Target, nitrogen regulatory protein P-II from Borreliaceae: MTKFYNYRIEIVSNLSLELDVFECIEKIEQELGESIYYSKIGNVYGKGKKGEKHGNGVWPEENFILIIYTSNQSIVERLKDIVDDLNRSYPTEGINLFVLRNS

Starting nanobody (the binder), numbered sequentially along its chain: QVQLQESGGGLVQPGGSLRLSCAASGDTFSIYIRGWYRQSPGKQRELVATISSSGRTAHVYSVKGRFTISRENAKNAWYLQMNSLKPEDTGVYYCHARIYGSEGSWGQGTQVTVSS

Folding the sequences together gives this model.
Amino acid sequence: MTKFYNYRIEIVSNLSLELDVFECIEKIEQELGESIYYSKIGNVYGKGKKGEKHGNGVWPEENFILIIYTSNQSIVERLKDIVDDLNRSYPTEGINLFVLRNS
Amino acid sequence: QVQLQESGGGLVQPGGSLRLSCAASGDTFSIYIRGWYRQSPGKQRELVATISSSGRTAHVYSVKGRFTISRENAKNAWYLQMNSLKPEDTGVYYCHARIYGSEGSWGQGTQVTVSS
């Protein structure tokens, strides 16, 4: 069964923020009265700007990716706000949000 | 002002088990995520596991199925049950308390050595 959505959201985050992210998602679900469905990919490693700030460490940190399909723009906006807040609160951790919009 | 004290480290054979404890004192109501980190020789400190106030947990891939984080609210304590230990688990284990908007607090560490 083919499903169509306006947005694909990807949250790429250091594992140290995983619980913060899920608690924030649960809060958004409660506030909007809607479920936010996601797929999680664990054990993710990569290169990013914050990884370049490591001093003597050579091993990349473990990340995870959440993939969320939705047509609800409020979910997109609230997730963007949460990721911005986490970046302000924990500037040395790594969390990024990517939004692909269906044209 | 949160102070943390680890205990339960030691020397153990491969395949063995250890249980680490972290006792917190001070303003423990300000802690919202409790964690365990470890530092192996020549490496940076890395996350092992975390637990939220609601009981949700996260574990790094290399310890899933072997390590379990838990907490005991009445004692202001959290634990790391380490089973099926491997030599690569050797390191200093630190407990950590995350306090919103701050770097949080660290314990002083407890040595875990897995060796035959």

However plausible they look, all the structures and binding effects here are computed, not measured.

## Variant 1

How does Y32→R/S52→D rate as a change to the starting binder?

Result: Beneficial, by prediction. In CDR1, Y32 hydrogen-bonds to the target's D20 and Y90. Arginine keeps the bond to Y90 and forms salt bridges with the target's D20 and E23, a natural match for an acidic helix. In CDR2, position 52 trades a hydrogen bond to E23 for contact with the target's L19. The new positive charge plausibly drives the gain, though the changes come together. This variant becomes the template, the best design so far, on which the next changes are made and judged.

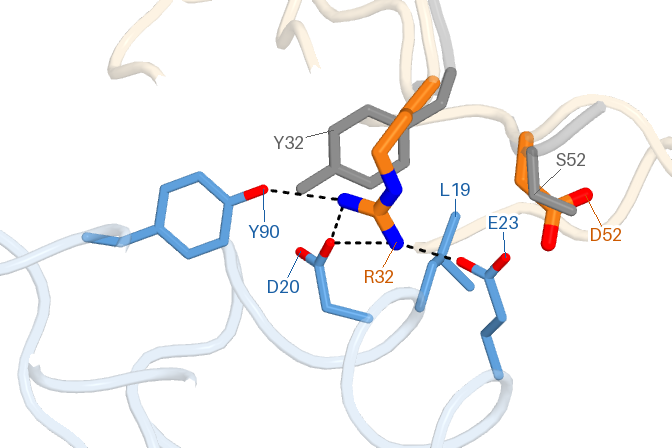
Y32→R/S52→D beside the target's L19, D20, E23 and Y90, with old side chains gray, new ones orange and target residues blue. Throughout, dashed lines are the polar contacts of just the one model drawn; the text counts only contacts that most of the models share.

## Variant 2

Is R32→Y/A58→G an upgrade over the template?

Result: No, it is predicted to be a large downgrade. No reliable binding pose emerges. Tyrosine cannot supply R32's salt bridges to the target's D20 and E23. Glycine removes a CDR2 methyl group that grazes the target's L15 and E18, and may loosen the backbone. Either change could be responsible, and neither is kept.

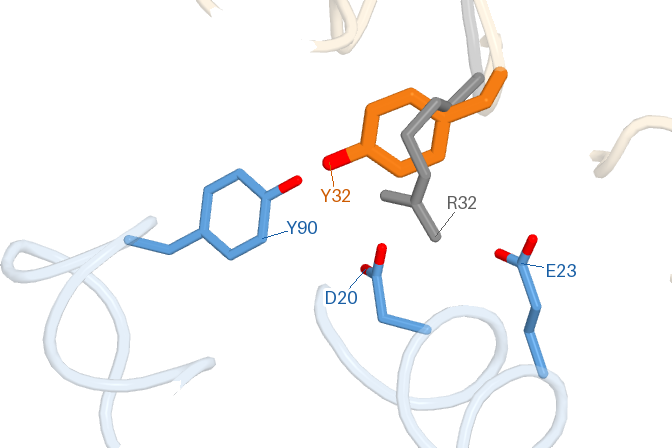
R32→Y overlaid on the template's pose, with the target's D20, E23 and Y90.

## Variant 3

What would you expect from G101→D in CDR3?

Result: Expect roughly unchanged binding. Glycine only brushes the target's S89 and Y90, and aspartate does the same. The added charge finds no partner, which suggests a tolerant spot at the interface's edge. The template keeps G101.

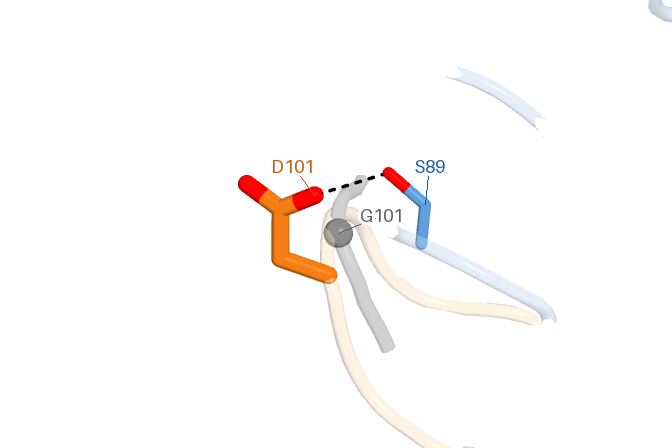
G101→D near the target's S89.

## Variant 4

Should E103→L go into an affinity-maturation round?

Result: No; it is predicted to undermine binding severely. E103, in CDR3, lies close to the target's E93, so removing its charge might be expected to relieve repulsion. Yet the leucine variant finds no convincing pose. The contacts do not explain this, and E103 stays.

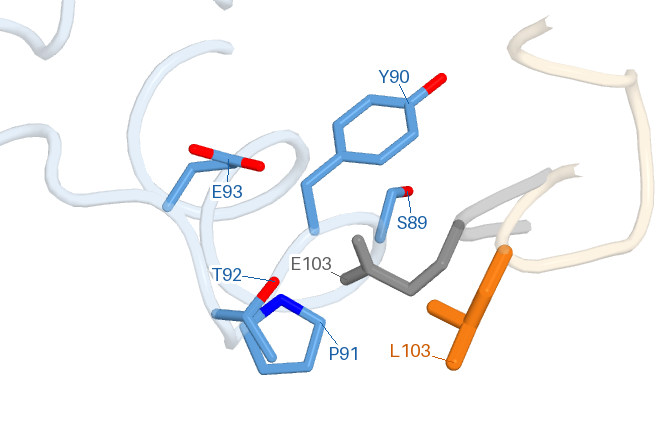
E103→L placed on the template's pose, with the target's S89, Y90 and E93.

## Variant 5

Is I33→K/E103→Q deleterious to binding?

Result: Yes, strongly so in the prediction. The complex has no dependable pose. I33, in CDR1, rests against the target's L19, a hydrophobic partner poorly suited to lysine. Glutamine preserves the shape of E103 but drops its charge near the target's E93. Since replacing E103 alone was already costly, the loss cannot be pinned on lysine. Both changes are dropped.

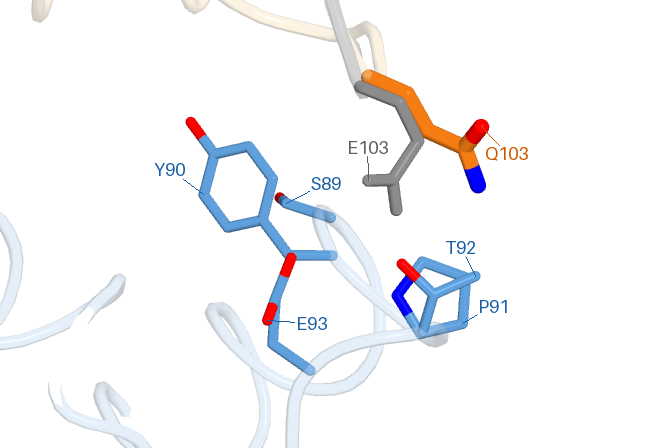
E103→Q overlaid on the template's pose, near the target's S89, Y90 and E93.

## Variant 6

How would you rate I33→T/R56→Q?

Result: Very harmful, according to the prediction. Threonine offers the target's L19 less hydrophobic surface than isoleucine does. In CDR2, neutral glutamine cannot reproduce R56's salt bridge to the target's E26. Both losses could contribute to the lack of a credible pose, and the template stands.

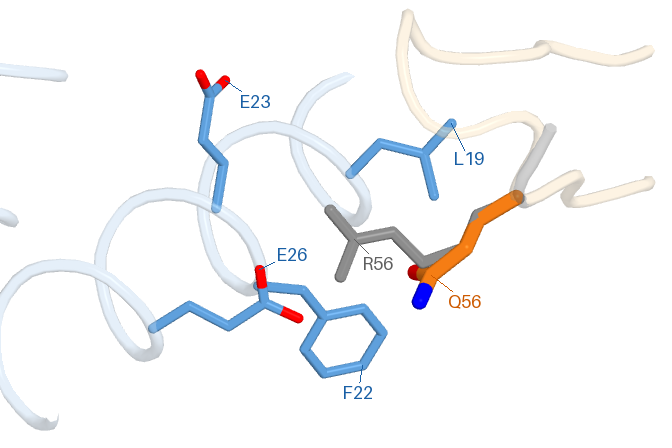
R56→Q set on the template's pose, with the target's L19, F22, E23 and E26.

## Variant 7

Does T57→F/S102→L improve on the template?

Result: No, it is a predicted sideways move. In CDR2, T57 skims the target's E18 and L19, while phenylalanine skims only L19. In CDR3, leucine touches the target's Y90 as lightly as serine does. The binder's R56 gains contact with the target's F22, without evident benefit. The larger side chains apparently find nothing to fill, and neither is adopted.

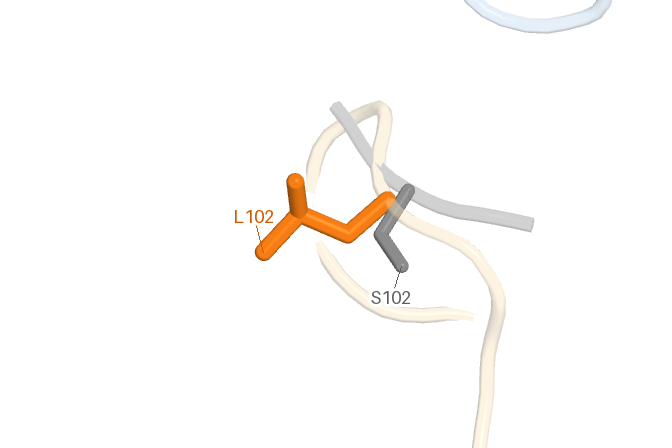
S102→L, with no target residue close enough to be drawn.

## Variant 8

What should happen to binding with S102→G/G104→Q?

Result: Expect stronger binding, probably. G104 has no lasting contact, whereas glutamine reaches from CDR3 to lie against the ring of the target's Y90. Position 102 remains peripheral, with glycine grazing the target's S89 and Y90. The binder's R56 again picks up the target's F22. Covering more of Y90 may help, as may a more flexible loop, but their effects are not separated. Both changes enter the template.

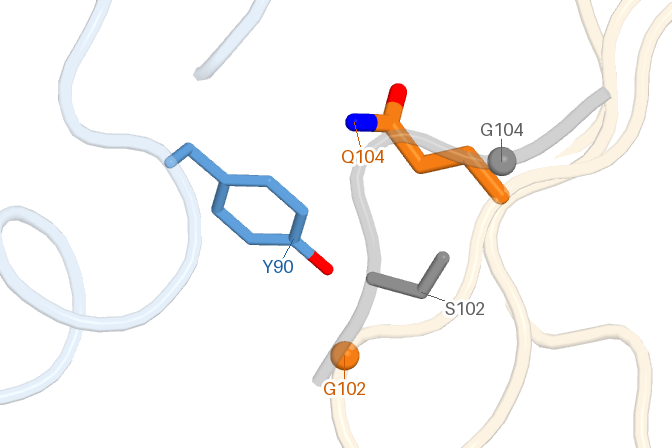
S102→G/G104→Q beside the target's Y90.

## Variant 9

Does I33→Y/A58→K belong in a maturation round?

Result: No; modelled binding suffers badly. In this template, I33 sits against the target's L19 and D20, and A58 also meets L19. A broad ring and a long charged chain may crowd that close fit, since no trustworthy pose remains. The blame cannot be divided, and both changes are discarded.

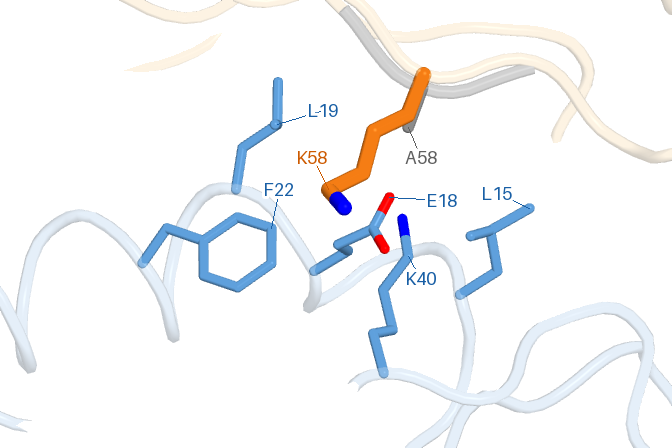
A58→K overlaid on the template's pose, with the target's L15, E18, L19 and F22.

## Variant 10

Is R56→Y harmful to binding?

Result: Yes, the predicted damage is large. R56 lies along the target's L19 and F22 while its charged tip pairs with the target's E26. Tyrosine might suit the hydrophobic residues, but it cannot form the salt bridge, and the variant settles into no clear pose. Arginine's combination of reach and charge seems important, and it stays.

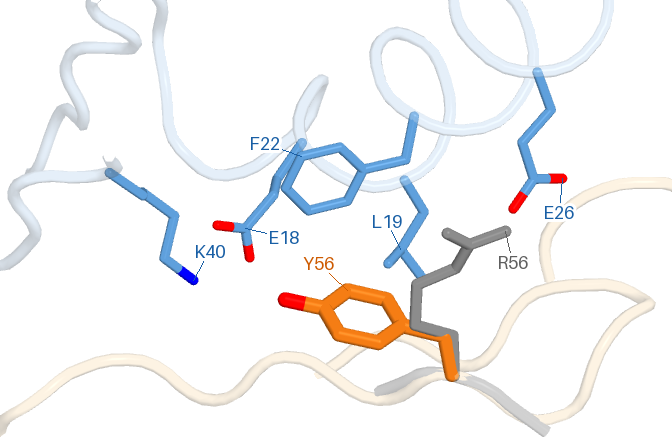
R56→Y placed on the template's pose, with the target's L19, F22 and E26.

## Variant 11

How does R32→Y/G102→S rate?

Result: Harmful, by prediction. Y32 hydrogen-bonds to the target's D20 and Y90, but arginine's salt bridges to D20 and E23 are gone. S102 gains a hydrogen bond and closer contact with the target's S89, yet the pair still falls short and is set aside. A pose survives with Y32 here, hinting that A58→G contributed to variant 2's collapse, although the template has since changed.

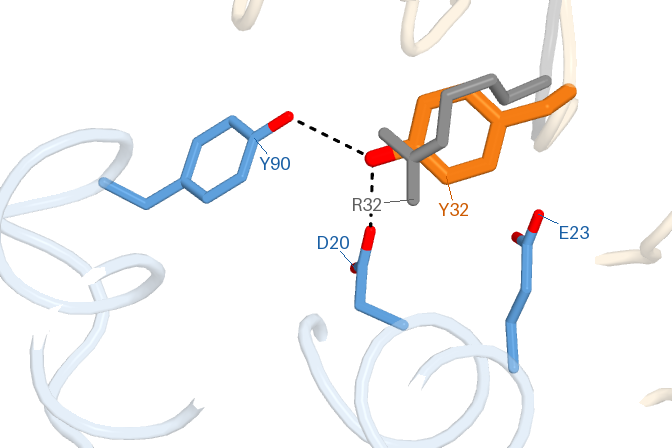
R32→Y with the target's D20, E23 and Y90.

## Variant 12

Is I33→T/G102→W a step up from the template?

Result: No, it is a computed downgrade. T33 hydrogen-bonds to the target's D20 but gives up isoleucine's packing against L19 and D20. Tryptophan at 102 spreads onto the target's R88 and S89. Losing hydrophobic contact with L19 may outweigh these additions, though tryptophan could carry its own cost. Neither is retained.

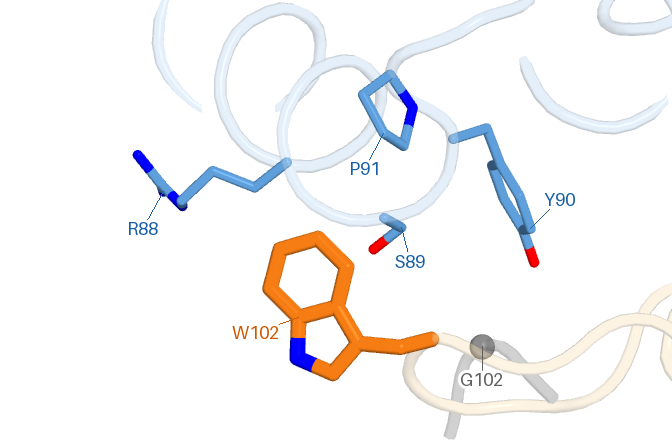
G102→W near the target's R88, S89, Y90 and P91.

## Variant 13

What would you expect if S54→K were applied to CDR2?

Result: Expect stronger binding. Serine makes no persistent contact, while the longer, positive lysine forms a salt bridge with the target's E26, already the partner of the binder's R56. This change stands alone, so the gain belongs to it, most likely through that extra charge pairing. K54 joins the template.

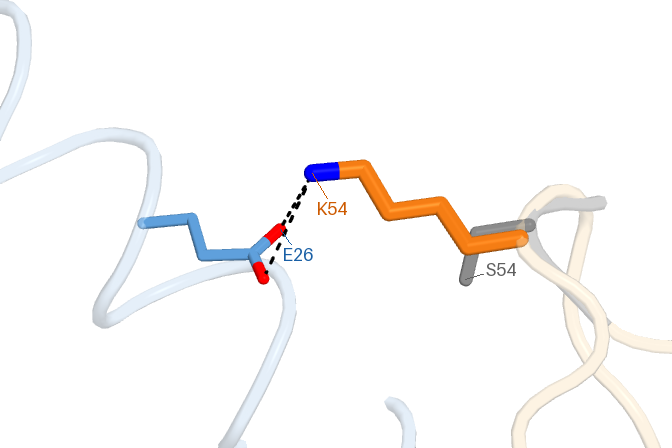
S54→K beside the target's E26.

## Variant 14

Should R32→H go forward for maturation?

Result: No; it appears to weaken modelled binding. Shorter and mostly uncharged, histidine manages a hydrogen bond to the target's D20 but loses the salt bridges and the bond to the target's Y90. The effects spread. Although the binder's A58 gains contact with the target's L19, I33 loses its hold on L19 and D20, and the binder's R98 loses a salt bridge to the target's E93. R32 seems to help seat its neighbors, and it remains.

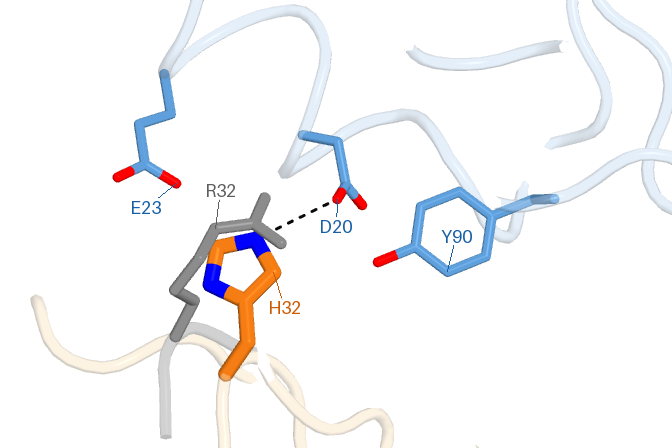
R32→H with the target's D20, E23 and Y90.

## Variant 15

Is D52→Y/K54→N deleterious?

Result: Yes, severely, as predicted. D52 touches the target's L19 but sits near the like charge of its E23. Tyrosine removes that repulsion while adding considerable bulk, and asparagine forfeits K54's salt bridge to the target's E26. No reliable pose is found. Earlier templates held a pose without K54, so crowding at 52 is a reasonable but unproven suspect. The template is unchanged.

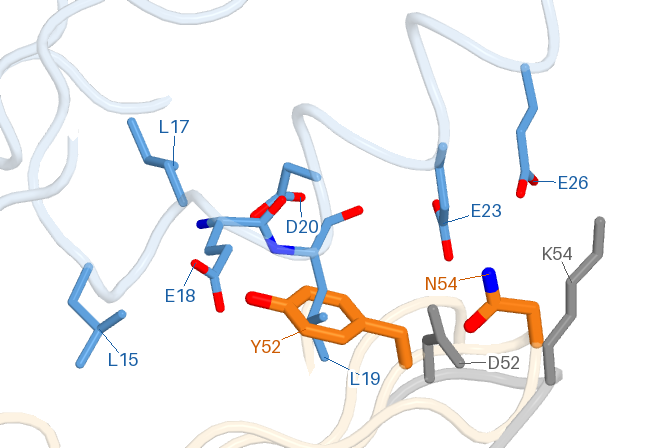
D52→Y/K54→N overlaid on the template's pose, with the target's L19, E23 and E26.

## Variant 16

How would you rate R32→G?

Result: Harmful, the prediction says. Without a side chain, position 32 loses its links to the target's D20, E23 and Y90. The binder's R98 again parts from the target's E93. Together with the tyrosine and histidine variants, this suggests that the site favors a long, positive side chain. R32 is kept.

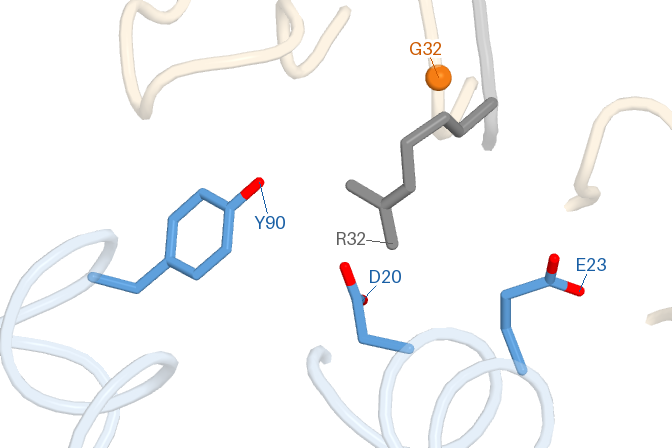
R32→G near the target's D20, E23 and Y90.

## Variant 17

Is T57→Y/Q104→M an upgrade?

Result: No, predicted binding is weaker. Methionine lies against the target's Y90 just as glutamine does. Tyrosine at 57 brushes the target's L19, where threonine brushes both E18 and L19. These similar contacts do not explain the decline, and neither change is carried on.

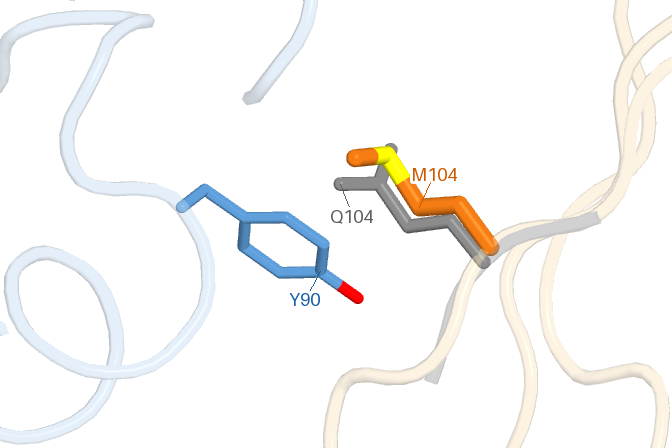
Q104→M beside the target's Y90.

## Variant 18

What do you expect from A58→Q/G102→I?

Result: Expect much weaker binding. A58 nestles against the target's L15 in this template. Glutamine instead meets the target's E18 and L19, hydrogen-bonding to E18, while I102 presses against the target's S89. New contacts therefore need not mean a better fit. Losing alanine's snug contact may be the cost, but the pair leaves that uncertain. The template holds.

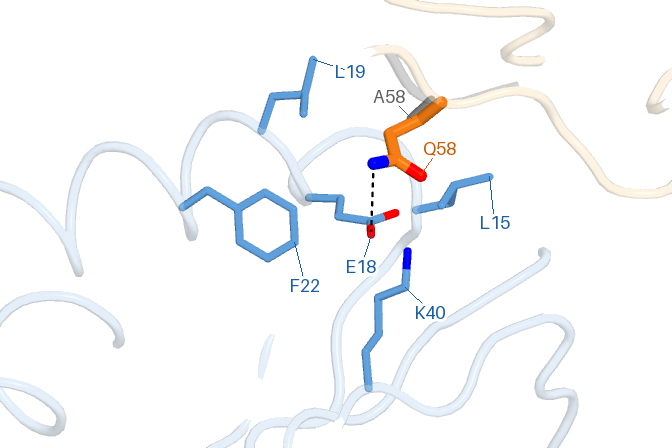
A58→Q with the target's L15, E18, L19 and F22.

## Variant 19

Should R56→K go into a maturation round?

Result: No; it is predicted to undermine binding greatly. Lysine preserves the salt bridge to the target's E26 but loses contact with the target's F22. Charge alone is evidently insufficient, and arginine's longer reach and flat guanidinium group may be what fits here. Still, the F22 contact comes and goes in earlier designs, so it may not explain the whole loss. R56 stays.

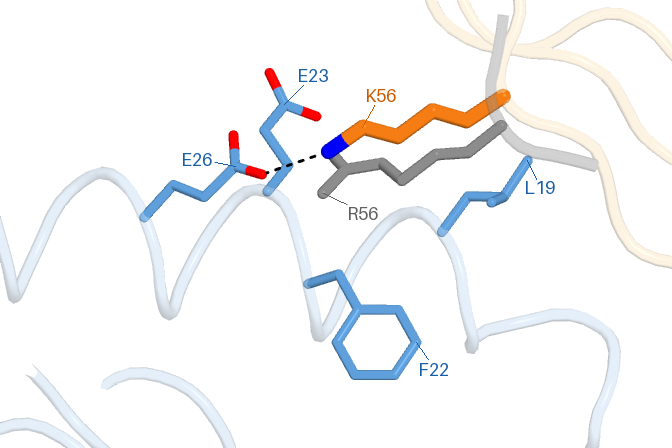
R56→K with the target's L19, F22, E23 and E26.

## What the target asks of a binder

The best design overall is variant 13, which carries Y32→R/S52→D/S54→K/S102→G/G104→Q. It is predicted to bind far better than the starting nanobody, with moderate confidence in the modelled interface.

Final sequence: QVQLQESGGGLVQPGGSLRLSCAASGDTFSIRIRGWYRQSPGKQRELVATIDSKGRTAHVYSVKGRFTISRENAKNAWYLQMNSLKPEDTGVYYCHARIYGGEQSWGQGTQVTVSS

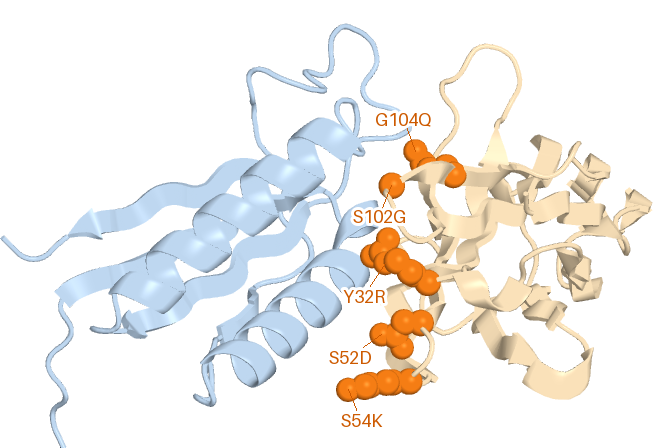
The whole final complex, with the target pale blue, the binder pale orange and the side chains that differ from the start as orange spheres.

Above all, the predictions favor long, positive side chains facing the target's acidic helix. Arginine at binder position 32 serves the target's D20, E23 and Y90. Lysine at 54 and arginine at 56 pair with the target's E26, and R56 also lies against its F22.

Beside those charges, the target's L15 and L19 seem to prefer compact hydrophobic partners, the binder's A58 and I33. Every replacement of either fared worse, though always alongside another change. The binder's D52 also touches L19, but its own worth is untested. In CDR3, the predictions favor Q104 against the target's Y90, together with G102.

Other contacts come from positions never varied. The binder's R98 forms salt bridges with the target's D20 and E93, hydrogen-bonds to the backbone of its S16 and rests on its Y90. From the framework, L47 and V60 cover the target's L15, while K43, Q44 and Y61 meet target loops at V58, K53, N43 and E62.

The predictions argue against replacing the binder's R32 or R56, the latter even with lysine, and against crowding positions 33, 52 and 58. They offer no reward for extra bulk at 57 or 102, or for an acid at 101. They also favor keeping the binder's E103, however awkward its charge looks beside the target's E93.